The starting design is a 112-residue nanobody that sits against the transcriptional activator HlyU from a Candidatus Competibacteraceae bacterium, touching it with all three CDR loops and some framework. Every structure and outcome here is computed, and no binding has been measured.

Target: MAIGSLFKKFLGAGASTPPAAETVDYNGYQIQPQPKQQGGQFVTAGIIRKTIGEQLKEQTFIRADTHTSFDDACAHSVRKAQQIIDEQGDRLFEH

Starting nanobody: EVQLVESGGGLVQAGGSLRLSCVASGIDISSNLMAWYRQPPGNERDWVATILGDILDYADSVKGRFTVSRDNAKNTLYLQMNSLEPEDTATYYCWDNLTKIWGQGTLVTVSS

The predicted pose of the binder on its target:
């Protein structure tokens, strides 16, 4: 689910704090899209989380794919995170 | 004119190392999102690594073997490639997100 209307606030004149993107549950992982802004584009990026052995594990990811819409960037970030999870499983948390 | 020029490619045996350079001119790359891509012969261009400030990420196939870095004084992006495998054979391209400009590429051939 995209929540791009909330993230438009980071572009406002009032220096508003960007709202956190809604997490997406996927195969026991939690995906938080966090597109990064570069110029007039948004870059695919986010955080993957999972509790393993009572420890919350987090792994950031960033790609080079860009989008003109924050909502599109969030959707693409979720799909990319799902691909990372499918390919690596829990090994994605190993640097 | 904005240009990215890759260099450092060549023929290397499996297990060896190479360092690729990407010299930028006409732009300051110090804060840009930049990436390395590679195109194996007869295949599409694949993402290898991304750098944005201090944030780095790598394709799973190169993690632990490749390191991206940037020398802001030289306006140059680097890719250190260690423990090279024949599957790393490709033309390597530097890419700048802000300008959408690619370099011309540098060929890396890894022989077994």
């Amino acid at each position: 689910m995209a929540i791009g209307s909330l993230f438009k606030k980071f572009l406002g004149a009032g220096a508003s704090t960007p709202p956190a993107a809604e997490t997406v549950d996927y195969n026991g992982y939690q995906i938080q899209p966090q597109p990064k802004q570069q110029g007039g584009q948004f870059v695919t990026a986010g955080i993957i989380r999972k509790t393993i052995g009572e420890q919350l594990k987090e792994q950031t990811f960033i790609r080079a794919d860009t989008h003109t819409s924050f909502d599109d960037a969030c959707a693409h970030s979720v799909r990319k995170a799902q691909q990372i999870i499918d390919e690596q499983g829990d090994r994605l948390f190993e640097h | 004119e904005v240009q990215l020029v890759e260099s450092g490619g060549g023929l290397v045996q499996a297990g060896g190392s190479l360092r690729l350079s990407c010299v930028a001119s006409g732009i300051d790359i110090s804060s840009n999102l930049m990436a390395w891509y590679r195109q194996p012969p007869g295949n599409e261009r694949d993402w290898v690594a991304t750098i944005l400030g201090d944030i780095l990420d790598y394709a799973d196939s190169v993690k632990g073997r490749f390191t991206v870095s940037r020398d802001n004084a030289k306006n140059t992006l680097y890719l250190q490639m260690n423990s090279l495998e024949p599957e790393d054979t490709a033309t390597y391209y530097c890419w700048d997100n802000l300008t959408k400009i690619w370099g011309q590429g540098t060929l890396v051939t890894v022989s077994s």

Numbering runs sequentially along each chain, with no antibody scheme. The binder's CDR2 covers target I62 and R63: T50, L52 and I55 press on I62, while D57 hydrogen bonds to its backbone and forms a salt bridge with R63. Binder L33 holds the target's Q38, V43 and A64, and K100 reaches target T66. Each new design builds on the running best.

Q: Binder T50 rests on target I62 and R63, N97 grazes target Q38, V43 and T66, and L98 brushes target G39. What is the verdict on T50->I + N97->D + L98->I: tighter, looser or the same?

A: Far looser, in the prediction, with no reliable pose. Extra bulk at 50 or the new charge at 97 could be responsible.

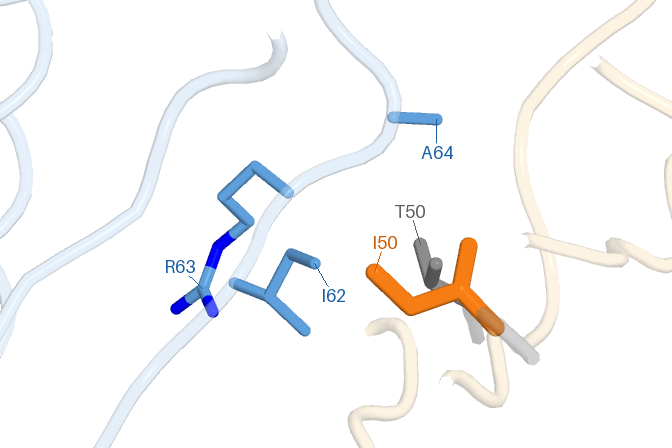
T50->I near target I62, R63 and A64, with the old side chain gray, the new one orange and target residues blue. These views use one predicted model apiece and draw its polar contacts as dashes; the text counts only contacts that most of the models share.

Q: Binder L56 has no lasting contact, and N97 only those faint ones. Does L56->I + N97->S weaken the interaction?

A: No, it is predicted to tighten, making this the running best. I56 stays clear, and S97 just grazes target Q38. A smaller polar residue may fit more easily, though the contacts reveal no clear gain.

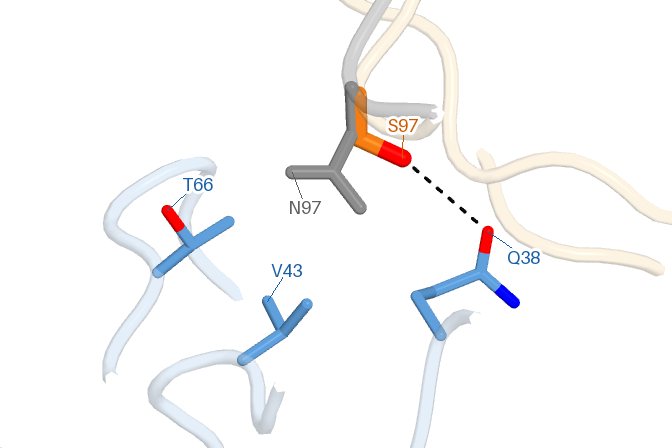
N97->S near target Q38, V43 and T66.

Q: Binder T50 lies against target I62 and R63, and W95 against target A64. If we introduce T50->Q + W95->Y, should we expect improvement?

A: No, expect a steep decline, with no convincing placement. Glutamine may be too long for threonine's space, but the ring swap could also matter.

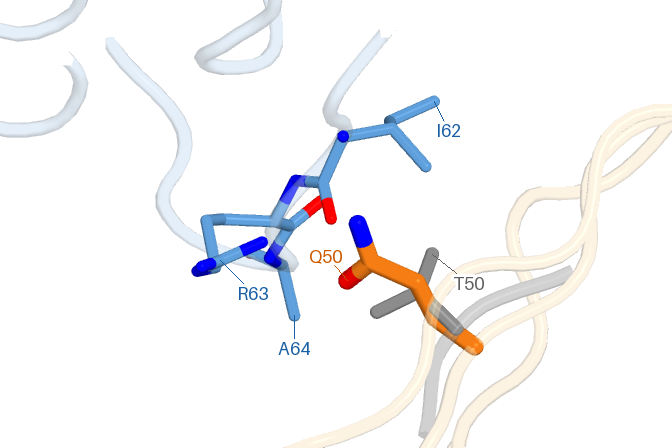
T50->Q overlaid on the earlier pose, near target I62, R63 and A64.

Q: Binder L33 touches target Q38, V43, I62 and A64, with a backbone hydrogen bond to Q38, while L52 meets target K36 and I62. With L33->F + L52->H, is the complex more or less stable?

A: Much less stable, as modelled, and its arrangement is uncertain. Flat rings may fit poorly where the leucines sit.

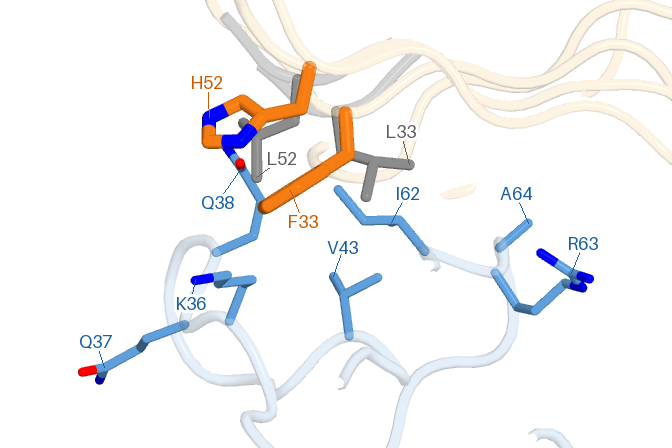
L33->F + L52->H amid target K36, Q38, V43 and I62.

Q: Binder S31 skims target Q38, and L33 spans Q38, V43, I62 and A64. What would you expect S31->G + L33->T to do to binding?

A: Probably weaken it. G31 still skims Q38. T33 keeps the backbone bond to Q38, adds another hydrogen bond to it and still touches V43, but loses its packing against Q38, I62 and A64. The polar gain apparently cannot replace leucine's reach, though glycine may also loosen the loop.

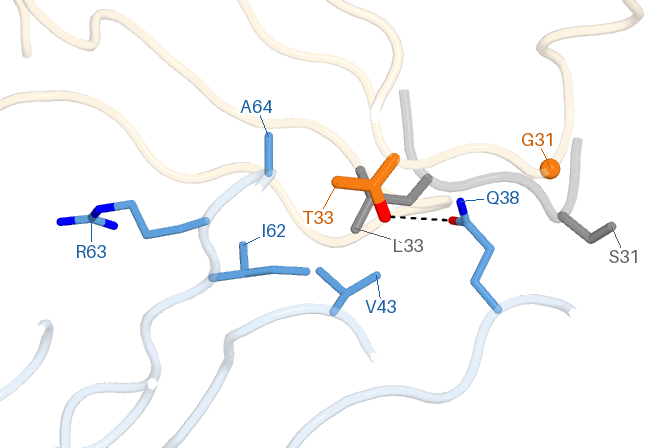
L33->T + S31->G near target Q38, V43, I62 and A64.

Q: Binder N32 hardly meets target Q38, and T99 has no persistent contact. What happens if we go with N32->S + T99->S?

A: Predicted binding improves, and both serines join the running best. Their contacts are unchanged and leave the gain unexplained.

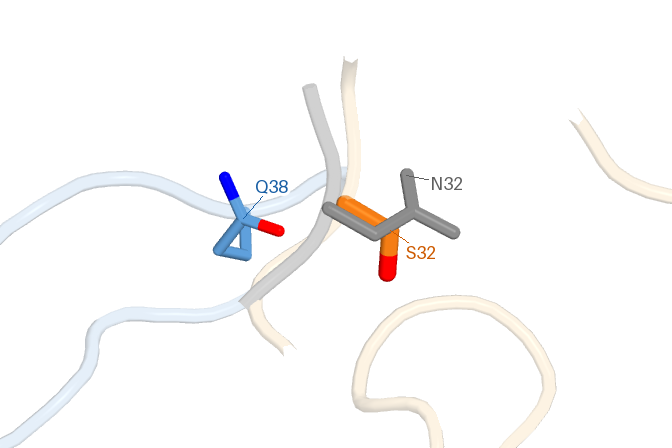
N32->S beside target Q38.

Q: Binder S32 brushes target Q38, L52 leans on target K36 and I62, and D57 bonds to the I62 backbone and pairs with target R63. Is S32->G + L52->M + D57->N tighter, looser or the same?

A: Far looser by prediction, with no dependable pose. Asparagine resembles aspartate but lacks the charge for a salt bridge, making it a plausible culprit among the three.

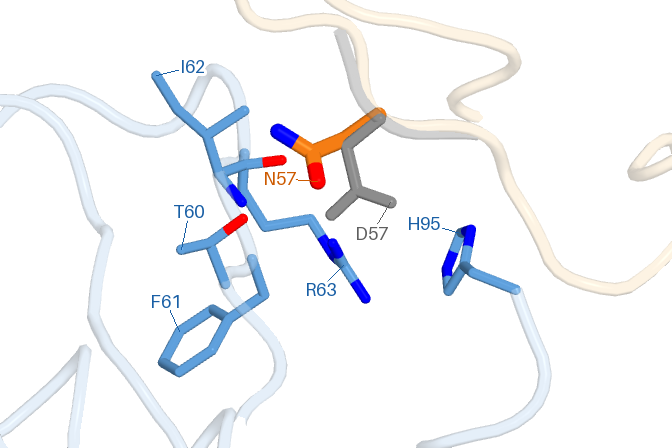
D57->N overlaid on the earlier pose, near target F61, I62 and R63.

Q: Binder I55 touches target I62, and L98 now rests on target Q38. Does I55->V + L98->F weaken the interaction?

A: Yes, in the model. V55 keeps I62, but F98 finds no stable partner. Binder T50 and S97 gain hydrogen bonds to the target's A64 backbone, while L33 lets go of Q38 and I62. The ring may shift the fit, or valine may simply cover less surface.

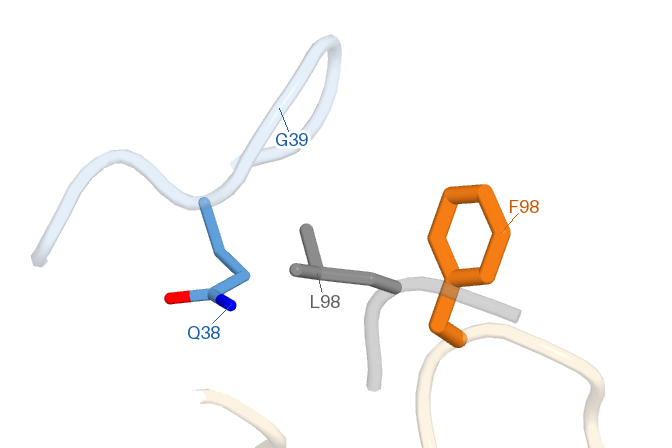
L98->F near target Q38 and G39.

Q: Binder L33 spans target Q38, V43, I62 and A64, L52 meets target K36 and I62, and K100 hydrogen bonds to target Q41 and T66. Should L33->V + L52->I + K100->R improve the binder?

A: No, expect a large decline and no trustworthy pose. Even these conservative swaps alter shape: valine and isoleucine branch nearer the backbone than leucine does, which may spoil the packing.

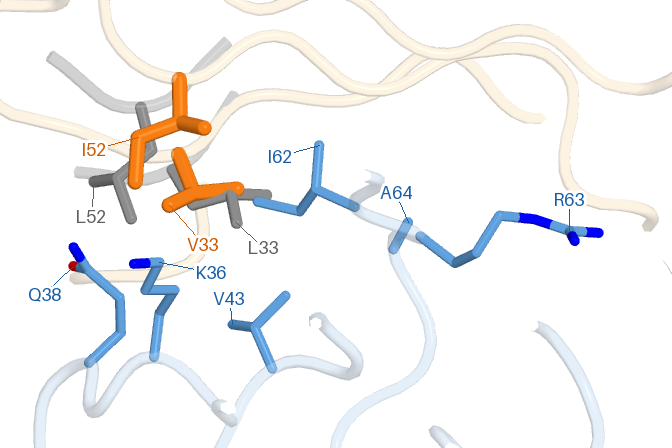
L33->V + L52->I amid target K36, Q38, V43 and I62.

Q: Binder A35 grazes target A64, L52 contacts target K36 and I62, and D57 grips target I62 and R63. Does A35->S + L52->T + D57->S make the complex more or less stable?

A: Far less stable, as computed, with no settled placement. Small hydroxyl side chains probably supply neither leucine's nonpolar cover nor aspartate's charge.

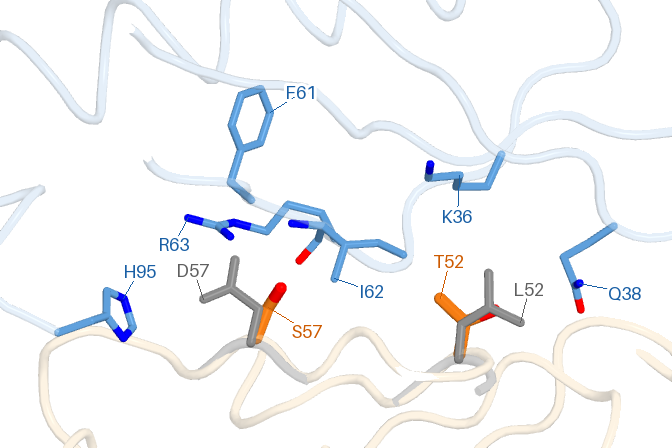
D57->S + L52->T overlaid on the earlier pose, near target K36, I62 and R63.

Q: Binder S31 skims target Q38, L33 bridges target Q38, V43, I62 and A64, and D57 engages I62 and R63. What should S31->Q + L33->Y + D57->L do to binding strength?

A: Probably weaken it greatly, as no credible pose emerges. Tyrosine may crowd the interface, and leucine cannot make aspartate's polar bonds.

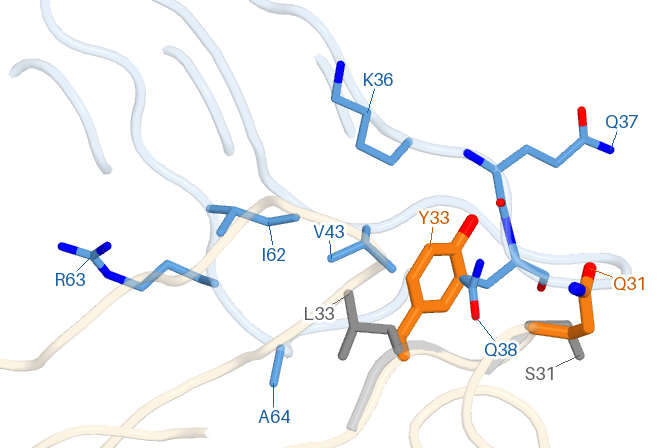
L33->Y + S31->Q overlaid on the earlier pose, near target Q38, V43 and I62.

Q: Binder S31 lightly touches target Q38, and I55 sits on target I62. What happens with S31->N + I55->V?

A: Predicted binding gets weaker, although both positions keep their partners. Valine at 55 has now appeared in two weaker designs, hinting that isoleucine's extra carbon helps, but neither isolates it.

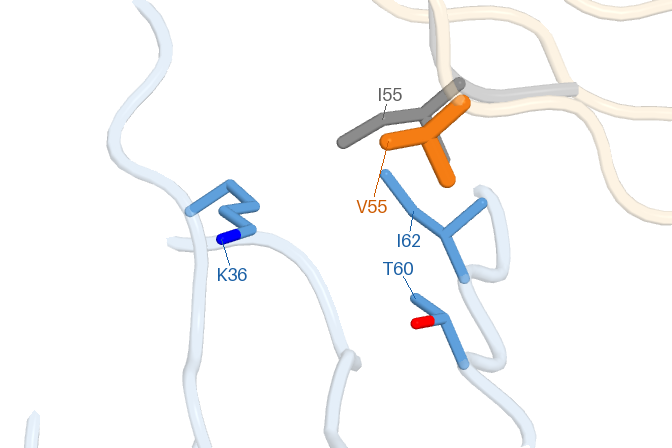
I55->V near target K36, T60 and I62.

Q: Binder I56 makes no regular contact, W95 lies on target A64, and L98 on target Q38. What is the verdict on I56->K + W95->L + L98->I?

A: Tighter, the prediction says, and this becomes the running best. K56 and L95 have no steady partners, but I98 packs against target Q38 and Q41 and makes a backbone hydrogen bond to Q41. Binder S97 bonds to the target's A64 backbone and I55 reaches target K36, while L33 releases Q38 and I62.

Removing the bulky tryptophan may let CDR3 settle closer. Still, the S97 bond and the L33 losses also occur in the weaker design with F98, so they cannot explain the gain alone.

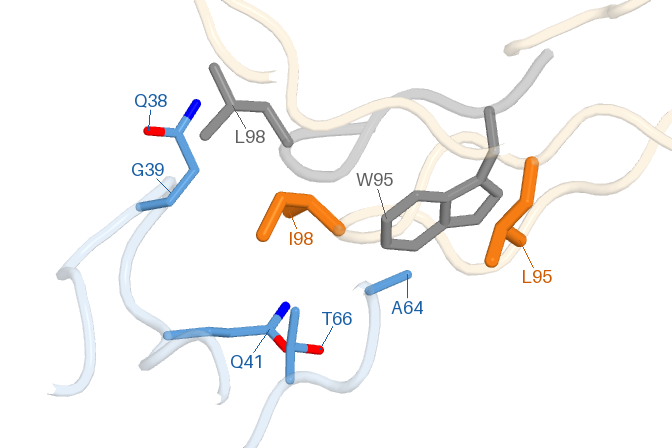
L98->I + W95->L near target Q38, Q41, A64 and T66.

Q: Binder L33 now rests on target V43, T50 on target I62 and R63, and S97 bonds to the target's A64 backbone. Does L33->I + T50->L + S97->Y weaken the interaction?

A: Yes, severely in the model, which finds no secure pose. Positions 50 and 97 may have little room for larger side chains.

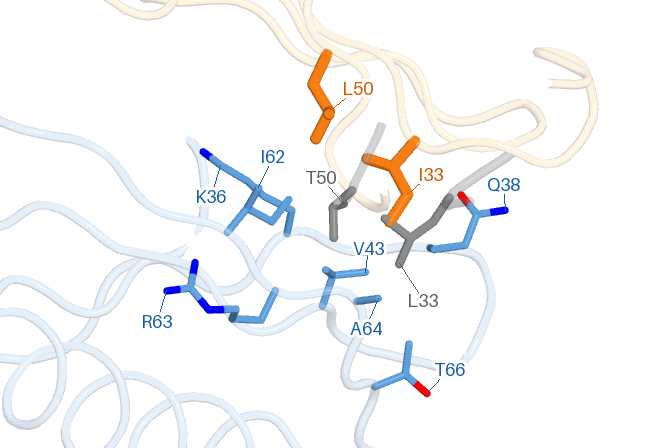
L33->I + T50->L near target V43, I62, R63 and A64.

Q: Binder S32 grazes target Q38, S97 bonds to target A64, and I98 holds target Q38 and Q41. If we introduce S32->G + S97->D + I98->L, should we expect improvement?

A: No, expect a sharp drop, with the placement unresolved. Aspartate lacks serine's hydrogen-donating hydroxyl, and leucine may undo the fit against Q41.

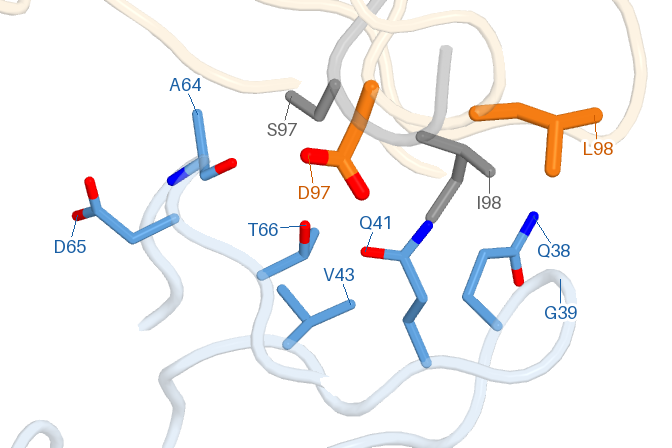
I98->L + S97->D overlaid on the earlier pose, near target Q38, Q41 and A64.

Q: Binder L52 covers target I62, and S97 bonds to the target's A64 backbone. Is the complex more or less stable with L52->H + S97->D?

A: Much less stable in the calculation, with no reliable arrangement. Both changes have appeared in earlier heavy losses, so either could be at fault.

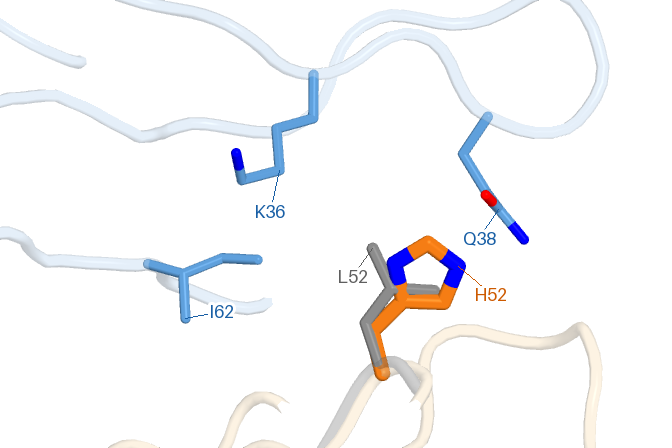
L52->H overlaid on the earlier pose, near target K36, Q38 and I62.

Q: Binder D57 secures target I62 and R63, while I98 meets target Q38 and Q41. What would you expect from D57->Y + I98->T?

A: Probably far weaker binding, as the model cannot place it confidently. Tyrosine gives up the charge, and threonine offers less nonpolar surface.

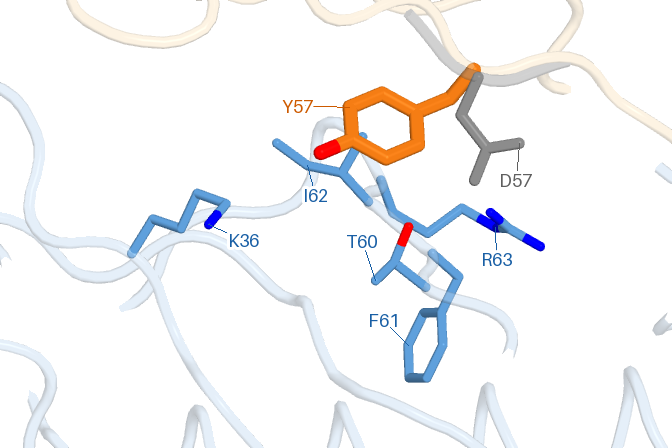
D57->Y overlaid on the earlier pose, near target F61, I62 and R63.

Q: Binder L33 touches target V43, and D57 links the target's I62 backbone and R63. What happens if we go with L33->Y + D57->E?

A: Predicted binding gets much weaker, and the pose is in doubt. Glutamate keeps the charge, so its extra length may matter, or tyrosine's bulk may be enough.

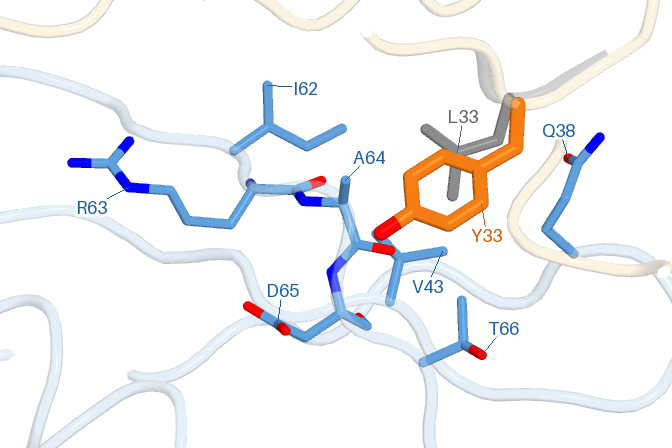
L33->Y overlaid on the earlier pose, near target Q38, V43 and A64.

Q: Binder L52 leans on target I62, and K100 hydrogen bonds to target T66. Is L52->V + K100->V tighter, looser or the same?

A: Far looser, by prediction, with no firm pose. Valine may fall short of I62 at position 52, and its side chain cannot hydrogen bond at 100.

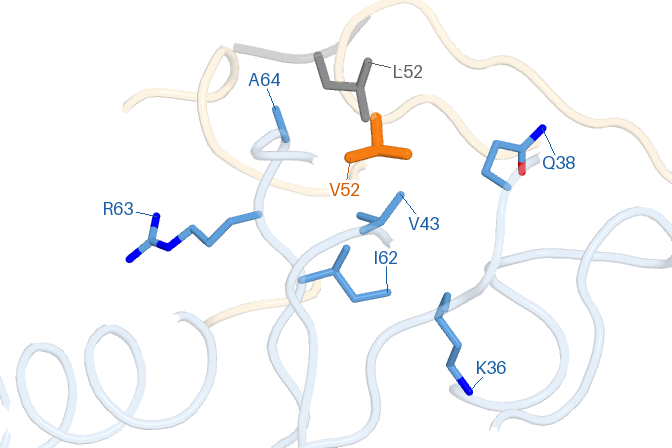
L52->V near target K36, Q38 and I62.

The best design overall carries N32->S + L56->K + W95->L + N97->S + L98->I + T99->S. It is predicted to bind far better than the start, with a confidently modelled interface.

Final nanobody: EVQLVESGGGLVQAGGSLRLSCVASGIDISSSLMAWYRQPPGNERDWVATILGDIKDYADSVKGRFTVSRDNAKNTLYLQMNSLEPEDTATYYCLDSISKIWGQGTLVTVSS

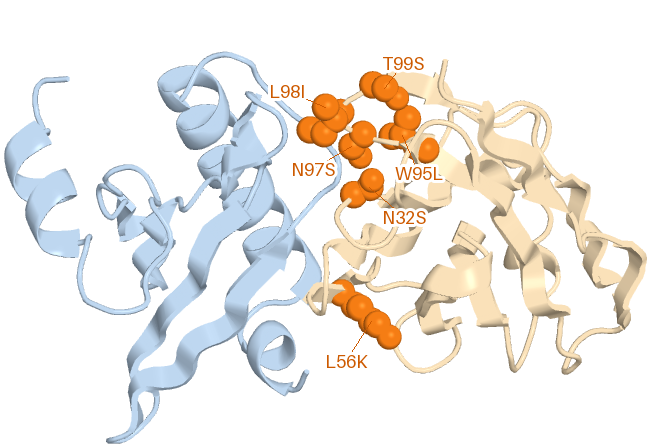
The whole final complex, with the target pale blue, the binder pale orange and the changed side chains as orange spheres.

The predictions favor a compact grip on target I62 and R63: a small threonine at binder position 50, nonpolar L52 and I55, and a short, negatively charged D57. Leucine at 33 covers target V43, and the backbone of S31 bonds to target Q38. In the framework, Y37 and W47 rest on target A64 and R63, and D60 pairs with target R91.

In CDR3, they favor a small hydroxyl at 97 for the target's A64 backbone, isoleucine at 98 against target Q38 and Q41, and lysine at 100 for target T66. Tryptophan at 95 appears dispensable.

They argue against rings at 33, larger residues at 50, replacing L52 or D57, shortening I55, and putting an acid or a ring at 97. Because the changes always come in groups, these are patterns across designs, with no single residue's effect isolated.